Side-chain swaps in a minibinder against a Hymenobacter STAS/SEC14 domain

The target is a STAS/SEC14 domain-containing protein from Hymenobacter, and the sequence used may be one domain of it. Its site is mostly helical, with hydrophobic side chains among charged and polar ones and loops alongside. All structures and binding effects here are computed, not measured.

Target: MLDNPALLILGSTPALSVYYDAENQWLYADWQGAYKAGTAHRSAQLLVQCLQSYPCQKLLNSTLQVTSSWNGKEKWAGETLFPLLASFGIRYIACVYSKQWPARHSLDVAMEYTTQPFIVSFDDLATAYSWLQQTG

Starting binder, 73 residues in three helices: SEEEDEKLAAQAIELIKQIKETIEKASKSKGNPEEAEKYRKKLISLFSDLGKVLDKLEERGVDESPGLDDLLD

This is the structural model for those sequences.
Amino acid sequence: MLDNPALLILGSTPALSVYYDAENQWLYADWQGAYKAGTAHRSAQLLVQCLQSYPCQKLLNSTLQVTSSWNGKEKWAGETLFPLLASFGIRYIACVYSKQWPARHSLDVAMEYTTQPFIVSFDDLATAYSWLQQTG
Amino acid sequence: SEEEDEKLAAQAIELIKQIKETIEKASKSKGNPEEAEKYRKKLISLFSDLGKVLDKLEERGVDESPGLDDLLD
């Protein structure tokens, strides 16, 4: 988690913590943990609720804390989650890779399914953060 | 009961299908603000209904059914 006093925690699921970055006026999604039944849909619902309360066009999407394969949710992320976020106003996503090979591979696979919004992937949070500040 | 659990699972599967269909329609409506807002409101309602069904399944100790998992694949 970034040590940033402007971050406001908005909510969490077992797999996801969502913050609002008031300085940059964007959402920060910090994914973690293992798959549990229903968690993917609950995490998507949380993100939609956050976008209702804090409308914005940018998402900093970190998978740094994810240590395993997404267990088949790559297609869901690319074809459902990311287009859902675009439907609620997200235009730019900076994704951050995990350091663990299985989770890194899952992100690459998810990108193969993704046609919207505009997404760029990075090896570290600081680079993703800087790019997202400059985009748009 | 087992019959109630099967009904709840079927409801979740149907809601997930409607969510996917609605996202596709919303994606095609980006040039029409009124239509896009209609689909956003529908998505909010569908996720609320799905959350209620999933809450009931969790309270009853039922894991997500195989049909729900297949819809995610």

Every swap is in the binder, and each step is compared with the reference, the best design up to that point.

The first step makes p.Lys20Glu, in helix 1 where Lys20 grazes target Thr80, and p.Ser65Asp, at a loop position with no steady target contact. The binder ends up binding better in the prediction, and both swaps enter the reference. Glu20 still only grazes target Thr80 and Asp65 finds no partner, so the contacts do not explain the gain.

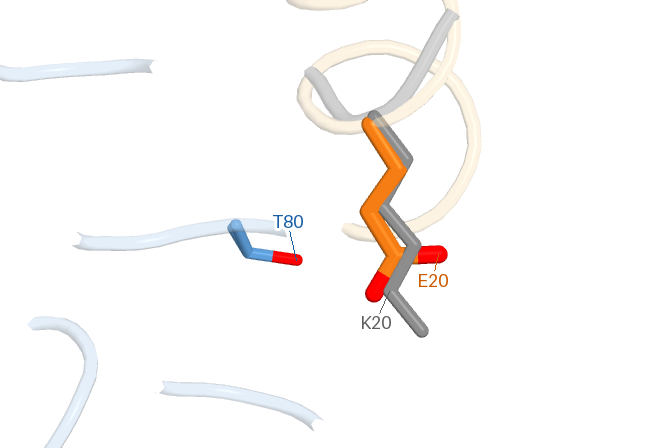
The swap p.Lys20Glu beside target Thr80, with the old side chain gray, the new one orange and target residues blue. Only one of the repeated predictions is pictured each time, with dashes for its possible hydrogen bonds; the text counts only contacts that most of the models share.

Next come p.Ser48Asn, p.Glu59Ala and p.Asp73Gln. In helix 2, Ser48 brushes target Gln45 and Glu59 has no partner, while the terminal Asp73 forms a salt bridge with target Lys73. With these in place, predicted binding is stronger, and all three join the reference. Asn48 hydrogen-bonds to target Gln45, Ala59 stays clear, and Gln73 rests against target Lys73. The longer reach of the Asn48 amide may help, though its share is not isolated.

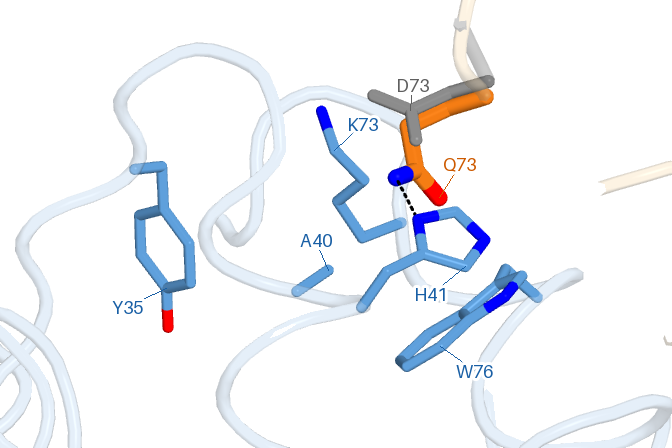
The swap p.Asp73Gln with target Tyr35, His41, Lys73 and Trp76.

In helix 2, p.Ile44Val and p.Leu54Met alter an isoleucine lying against target Gln52 and Phe88 and a leucine against target Gly38 and Arg42. When they are applied, binding should weaken sharply. Val44 keeps its partners, but Met54 retains only a backbone hydrogen bond to target Arg42, and the Asn48 hydrogen bond goes. Leucine's branched shape may fit here better than a flexible methionine.

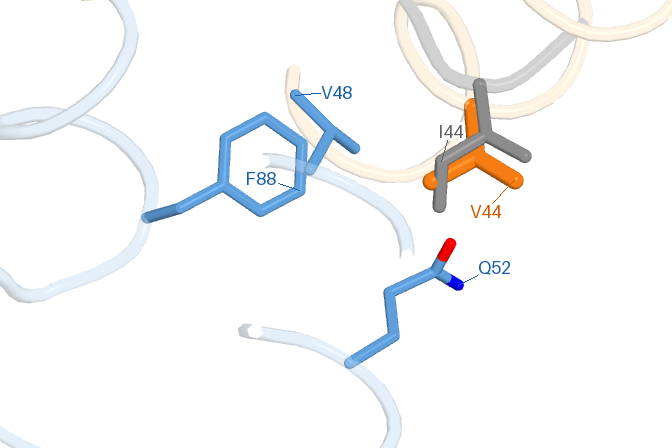
The swap p.Ile44Val with target Val48, Gln52 and Phe88.

The swap p.Ile23Val shortens a helix 1 residue set against target Thr80, Pro83 and Leu84, while p.Gly31Tyr changes a loop residue without target contact. The binder is predicted to bind about as well as before, and the reference stays. Val23 keeps the same partners and Tyr31 gains none, though Gln73 leaves target Lys73. A slightly smaller hydrophobe seems sufficient for this patch.

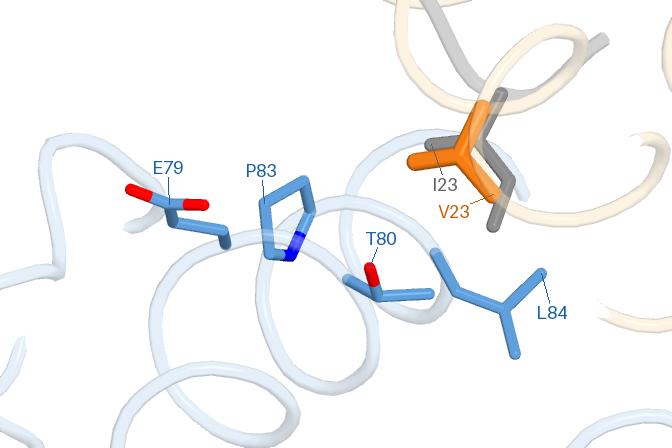
The swap p.Ile23Val with target Thr80, Pro83 and Leu84.

Another step combines p.Phe47Gly, p.Leu50Lys and p.Gln73Leu. In helix 2, Phe47 covers target Ala44, Gln45 and Leu84, and Leu50 meets target His41; Gln73 lies along target Lys73. With these in place, predicted binding is far weaker, and no reliable bound arrangement emerges. Glycine removes a large ring and favors helices poorly, while lysine puts charge into a packing position; either could be responsible.

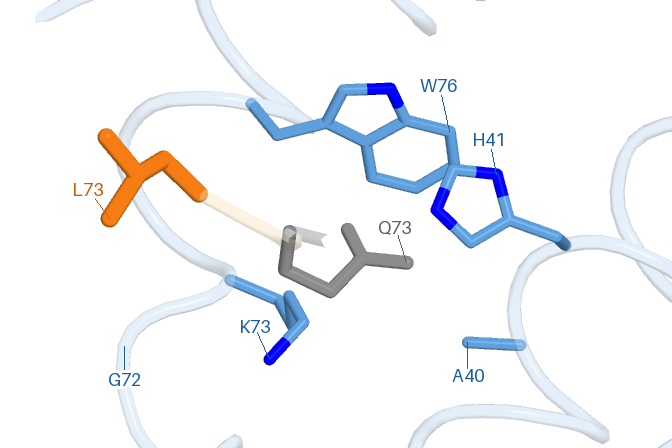
The swap p.Gln73Leu with target His41, Lys73 and Trp76.

The pair p.Leu54Thr and p.Asp69Met revisits the leucine at target Gly38 and Arg42 and replaces a helix 3 aspartate that, in the reference, touches target Ala37 and pairs with target Lys73. Binding should weaken greatly. Thr54 scarcely reaches target Arg42, Met69 moves against target Gly38, and Asp55 loses its salt bridge to target Arg42. Less packing and fewer charge pairs probably both count.

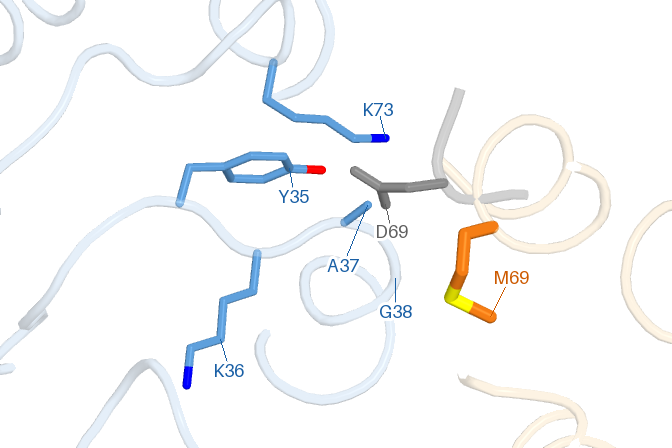
The swap p.Asp69Met with target Ala37, Gly38 and Lys73.

Two earlier swaps, p.Ile23Val at target Thr80, Pro83 and Leu84 and p.Ile44Val at target Gln52 and Phe88, return with p.Asp49Ser, a helix 2 position without a partner. The modelled binder binds about as well as before, so the reference is unchanged. Val23 keeps its contacts, Val44 holds only target Phe88, Ser49 stays free, and the Asp69 salt bridge lapses. Since Val44 is tolerated here, p.Leu54Met becomes the likelier cause of their earlier joint loss.

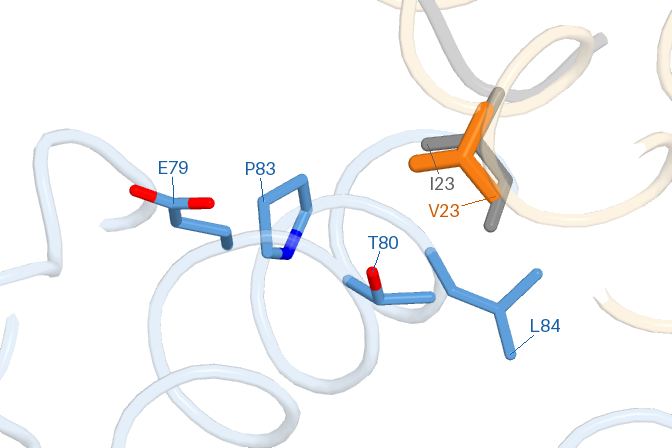
The swap p.Ile23Val with target Glu79, Thr80, Pro83 and Leu84.

Then p.Ile23Asp changes the same helix 1 contact, and p.Glu58Trp replaces a helix 2 salt bridge to target Arg42. With both in place, computed binding is much weaker, and the binder cannot be placed with confidence. Aspartate, unlike valine, would bury a charge against target Pro83 and Leu84, and tryptophan cannot balance the arginine's charge. Their effects cannot be separated.

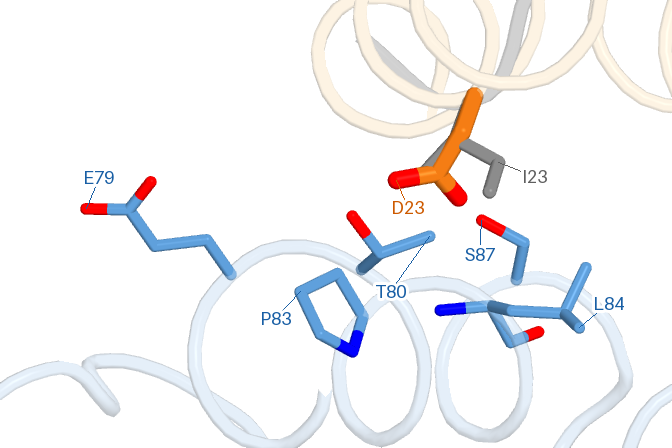
The swap p.Ile23Asp laid onto the earlier design's pose, with target Glu79, Thr80, Pro83 and Leu84.

The following step makes p.Gly51Gln, p.Asp63Leu and p.Glu64Gln. Gly51 in helix 2 skims target Arg42; in the loop, Asp63 skims target Lys36 and Ala37, and Glu64 pairs with target Lys36. When these are applied, binding should weaken. Gln51 packs and hydrogen-bonds with target Gln45, Leu63 grazes target Arg42, and Gln64 has no partner. Lost salt bridges from positions 64 and 69 may outweigh the new hydrogen bond.

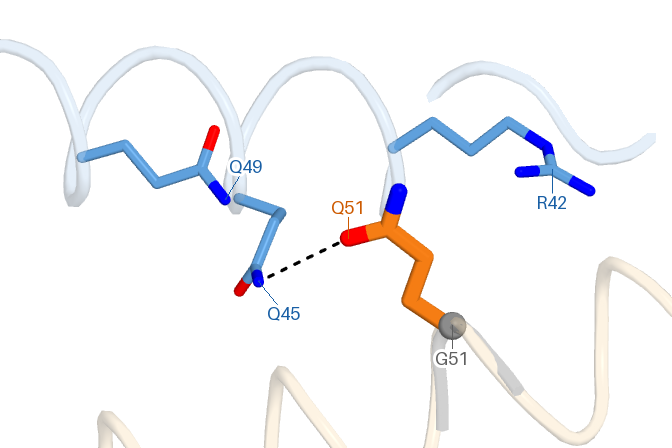
The swap p.Gly51Gln with target Arg42, Gln45 and Gln49.

The swaps p.Ile44Met, p.Leu72Tyr and p.Gln73Met involve Ile44 at target Gln52 and Phe88, Leu72 of helix 3 at target Ala37, and Gln73 at target Lys73. The binder ends up binding far worse in the prediction. Met44 additionally reaches target Val48 and Gln49, but Tyr72 loses contact, Met73 only brushes the lysine, and the Asn48 hydrogen bond disappears. Wider local contact apparently does not offset a poorer fit elsewhere.

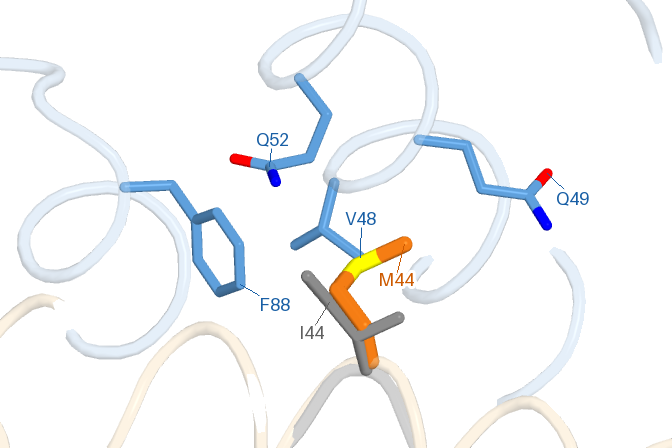
The swap p.Ile44Met with target Val48, Gln49, Gln52 and Phe88.

In helix 1, p.Ile16Asp replaces a residue resting on target His41. Its companion, p.Arg40Ile in helix 2, replaces one that hydrogen-bonds to the backbone of target Ser87 and leans on target Phe88. With these in place, predicted binding is far weaker, with no dependable complex. Aspartate offers little greasy surface and the isoleucine side chain cannot donate a hydrogen bond, so both may contribute.

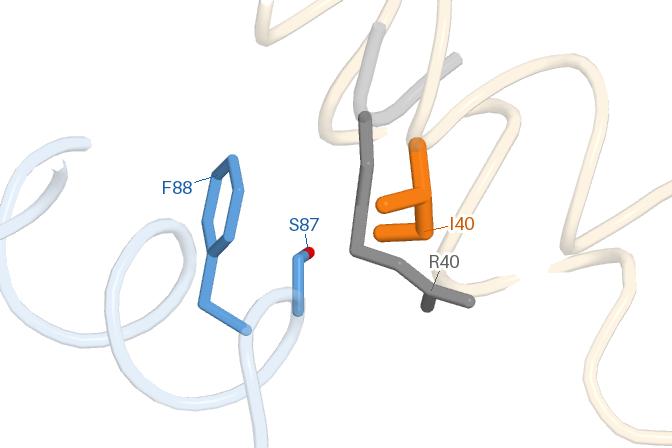
The swap p.Arg40Ile with target Ser87 and Phe88.

Next, p.Glu58Arg, p.Asp69Thr and p.Leu72Trp alter the salt bridges to target Arg42 and Lys73 and the leucine on target Ala37. Binding should weaken markedly. The binder shifts, Arg58 sits near the like-charged target Arg42, and Leu54 loses its hold. Thr69 merely grazes target Lys73, as Trp72 does target Tyr35, Ala40 and Lys73. Repulsion and added bulk are plausible causes.

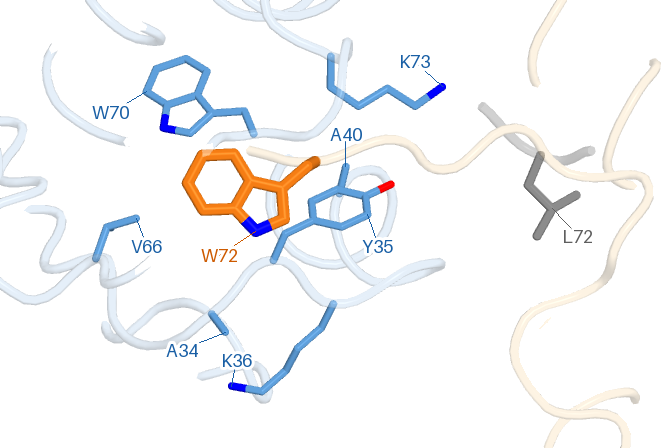
The swap p.Leu72Trp, with the old binder laid onto the new pose, near target Tyr35, Ala40 and Lys73.

A further step applies p.Leu50Phe at target His41, with p.Asp55Asn and p.Glu64Asp at the salt bridges to target Arg42 and Lys36. The modelled binder binds much worse. Phe50 still meets the histidine, Asn55 makes a neutral hydrogen bond to the arginine, and Asp64 has no partner; the Asp69 salt bridge also goes. Charge alone seems insufficient at position 64, where glutamate's length may be needed.

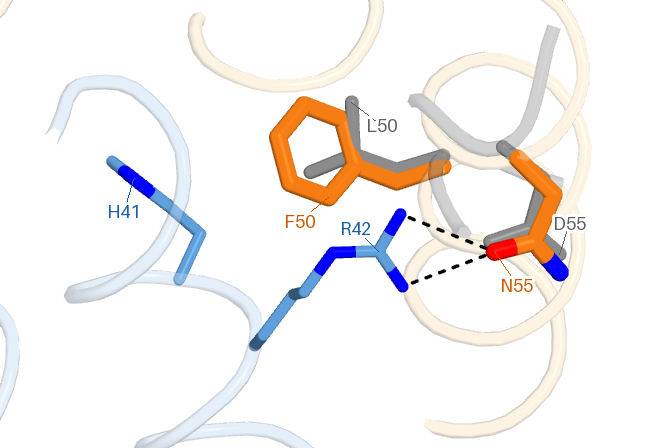
The swaps p.Leu50Phe and p.Asp55Asn with target His41 and Arg42.

The set p.Glu20Tyr, p.Asn48Tyr and p.Asp55Trp replaces light contact with target Trp76 and Thr80, the hydrogen bond to target Gln45, and a salt bridge to target Arg42. With it in place, computed binding is far weaker, and no convincing bound position is found. The rings may crowd the interface while removing polar pairings.

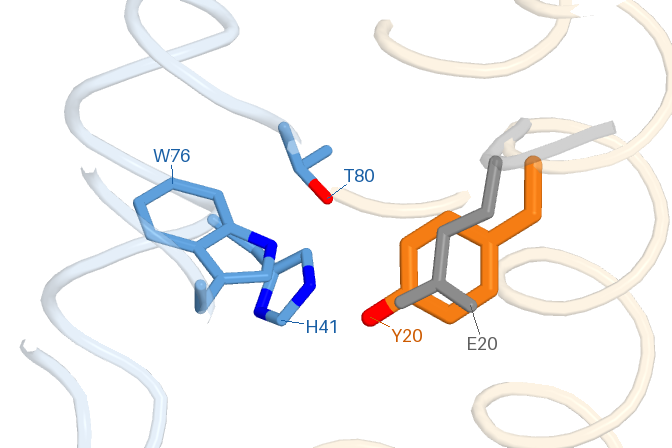
The swap p.Glu20Tyr with target His41, Trp76 and Thr80.

Two loop swaps follow: p.Lys30Tyr, where Lys30 hydrogen-bonds to target Gln116, and p.Glu64Ala, at the salt bridge to target Lys36. When they are applied, binding should weaken. Neither new residue holds a contact, and Ser27 also releases target Gln116. These peripheral polar links probably help secure the binder.

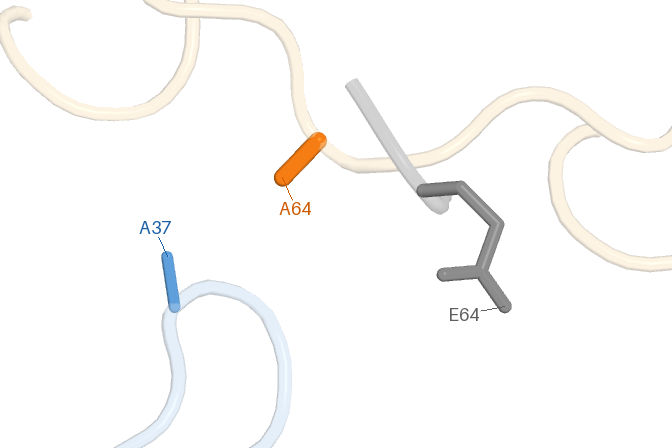
The swap p.Glu64Ala, with the old binder laid onto the new pose, near target Ala37.

The pair p.Asp63Glu and p.Leu72Phe changes the aspartate skimming target Lys36 and Ala37 and the leucine on target Ala37. The binder ends up binding worse in the prediction. Glu63 has no partner, Phe72 turns to target Lys73, and Leu68 and Asp69 leave target Ala37. As with tyrosine and tryptophan, a ring at position 72 may unseat helix 3 from this target loop.

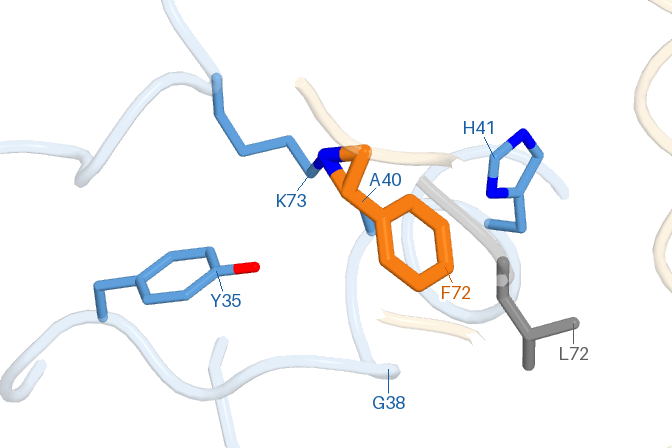
The swap p.Leu72Phe, with the old binder laid onto the new pose, near target Tyr35, His41 and Lys73.

Then p.Arg40Lys, at target Ser87 and Phe88, accompanies p.Asp55Asn, at target Arg42. With both in place, predicted binding is much weaker. Lys40 lies against both its neighbors but lacks the backbone hydrogen bond, Asn55 again trades a salt bridge for a hydrogen bond, and Asn48 releases target Gln45. Arginine's geometry, aspartate's charge, or both appear to matter.

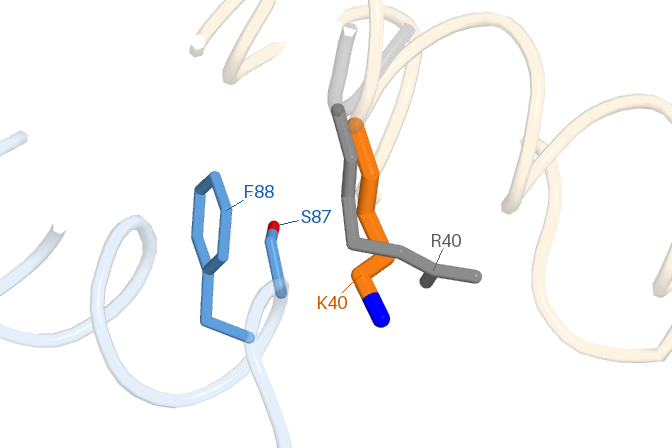
The swap p.Arg40Lys with target Ser87 and Phe88.

The swaps p.Ile44Ala and p.Asp63Met change the contact with target Gln52 and Phe88 and the light touch on target Lys36 and Ala37. Binding should weaken sharply. Ala44 keeps only target Phe88, and Met63 grazes target Ala37 and Gly38. Phe47 gains target Val48 and Asp69 bonds to the backbone of target Gly38, but Arg40 and Asn48 lose their hydrogen bonds. Alanine may be too small where valine suffices, though Met63 could share the blame.

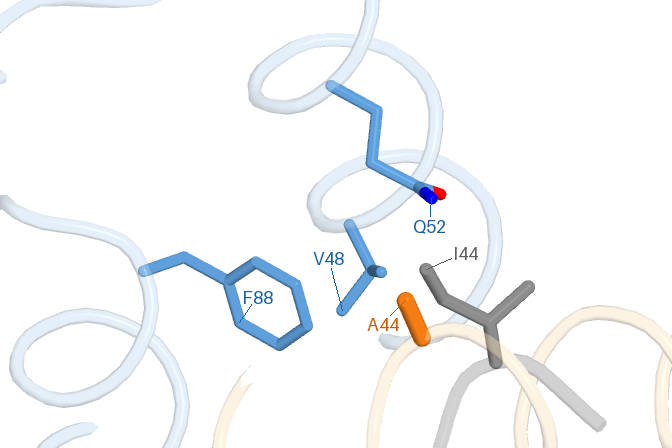
The swap p.Ile44Ala with target Val48, Gln52 and Phe88.

The best design overall comes from the second step and carries p.Lys20Glu, p.Ser48Asn, p.Glu59Ala, p.Ser65Asp and p.Asp73Gln. It is predicted to bind better than the start, with a confidently modelled interface.

Best design: SEEEDEKLAAQAIELIKQIEETIEKASKSKGNPEEAEKYRKKLISLFNDLGKVLDKLEARGVDEDPGLDDLLQ

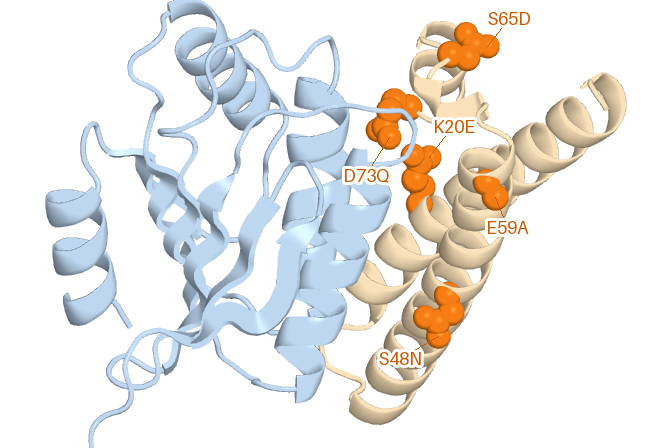
The final complex, with the target pale blue, the binder pale orange and side chains that differ from the start as orange spheres.

The predictions favor a hydrophobic center, although no step tests a swap alone. Binder Ile23, Leu43, Ile44 and Phe47 cover the surface around target Leu84 and Phe88, and Ile16 and Leu50 meet target His41. Valine appears acceptable at positions 23 and 44. Leucine is favored at 54, against target Gly38 and Arg42, and at 72, against target Ala37.

Around that center, the predictions favor acidic side chains facing the target's basic ones: binder Asp55 and Glu58 for target Arg42, Glu64 for target Lys36, and Asp69 for target Lys73. They also favor hydrogen bonds from binder Arg40 to the backbone of target Ser87, Asn48 to target Gln45, and Ser27 and Lys30 to target Gln116. They argue against charges in the hydrophobic center, removing the ring at position 47, neutralizing or reversing those acids, and aromatic residues at position 72.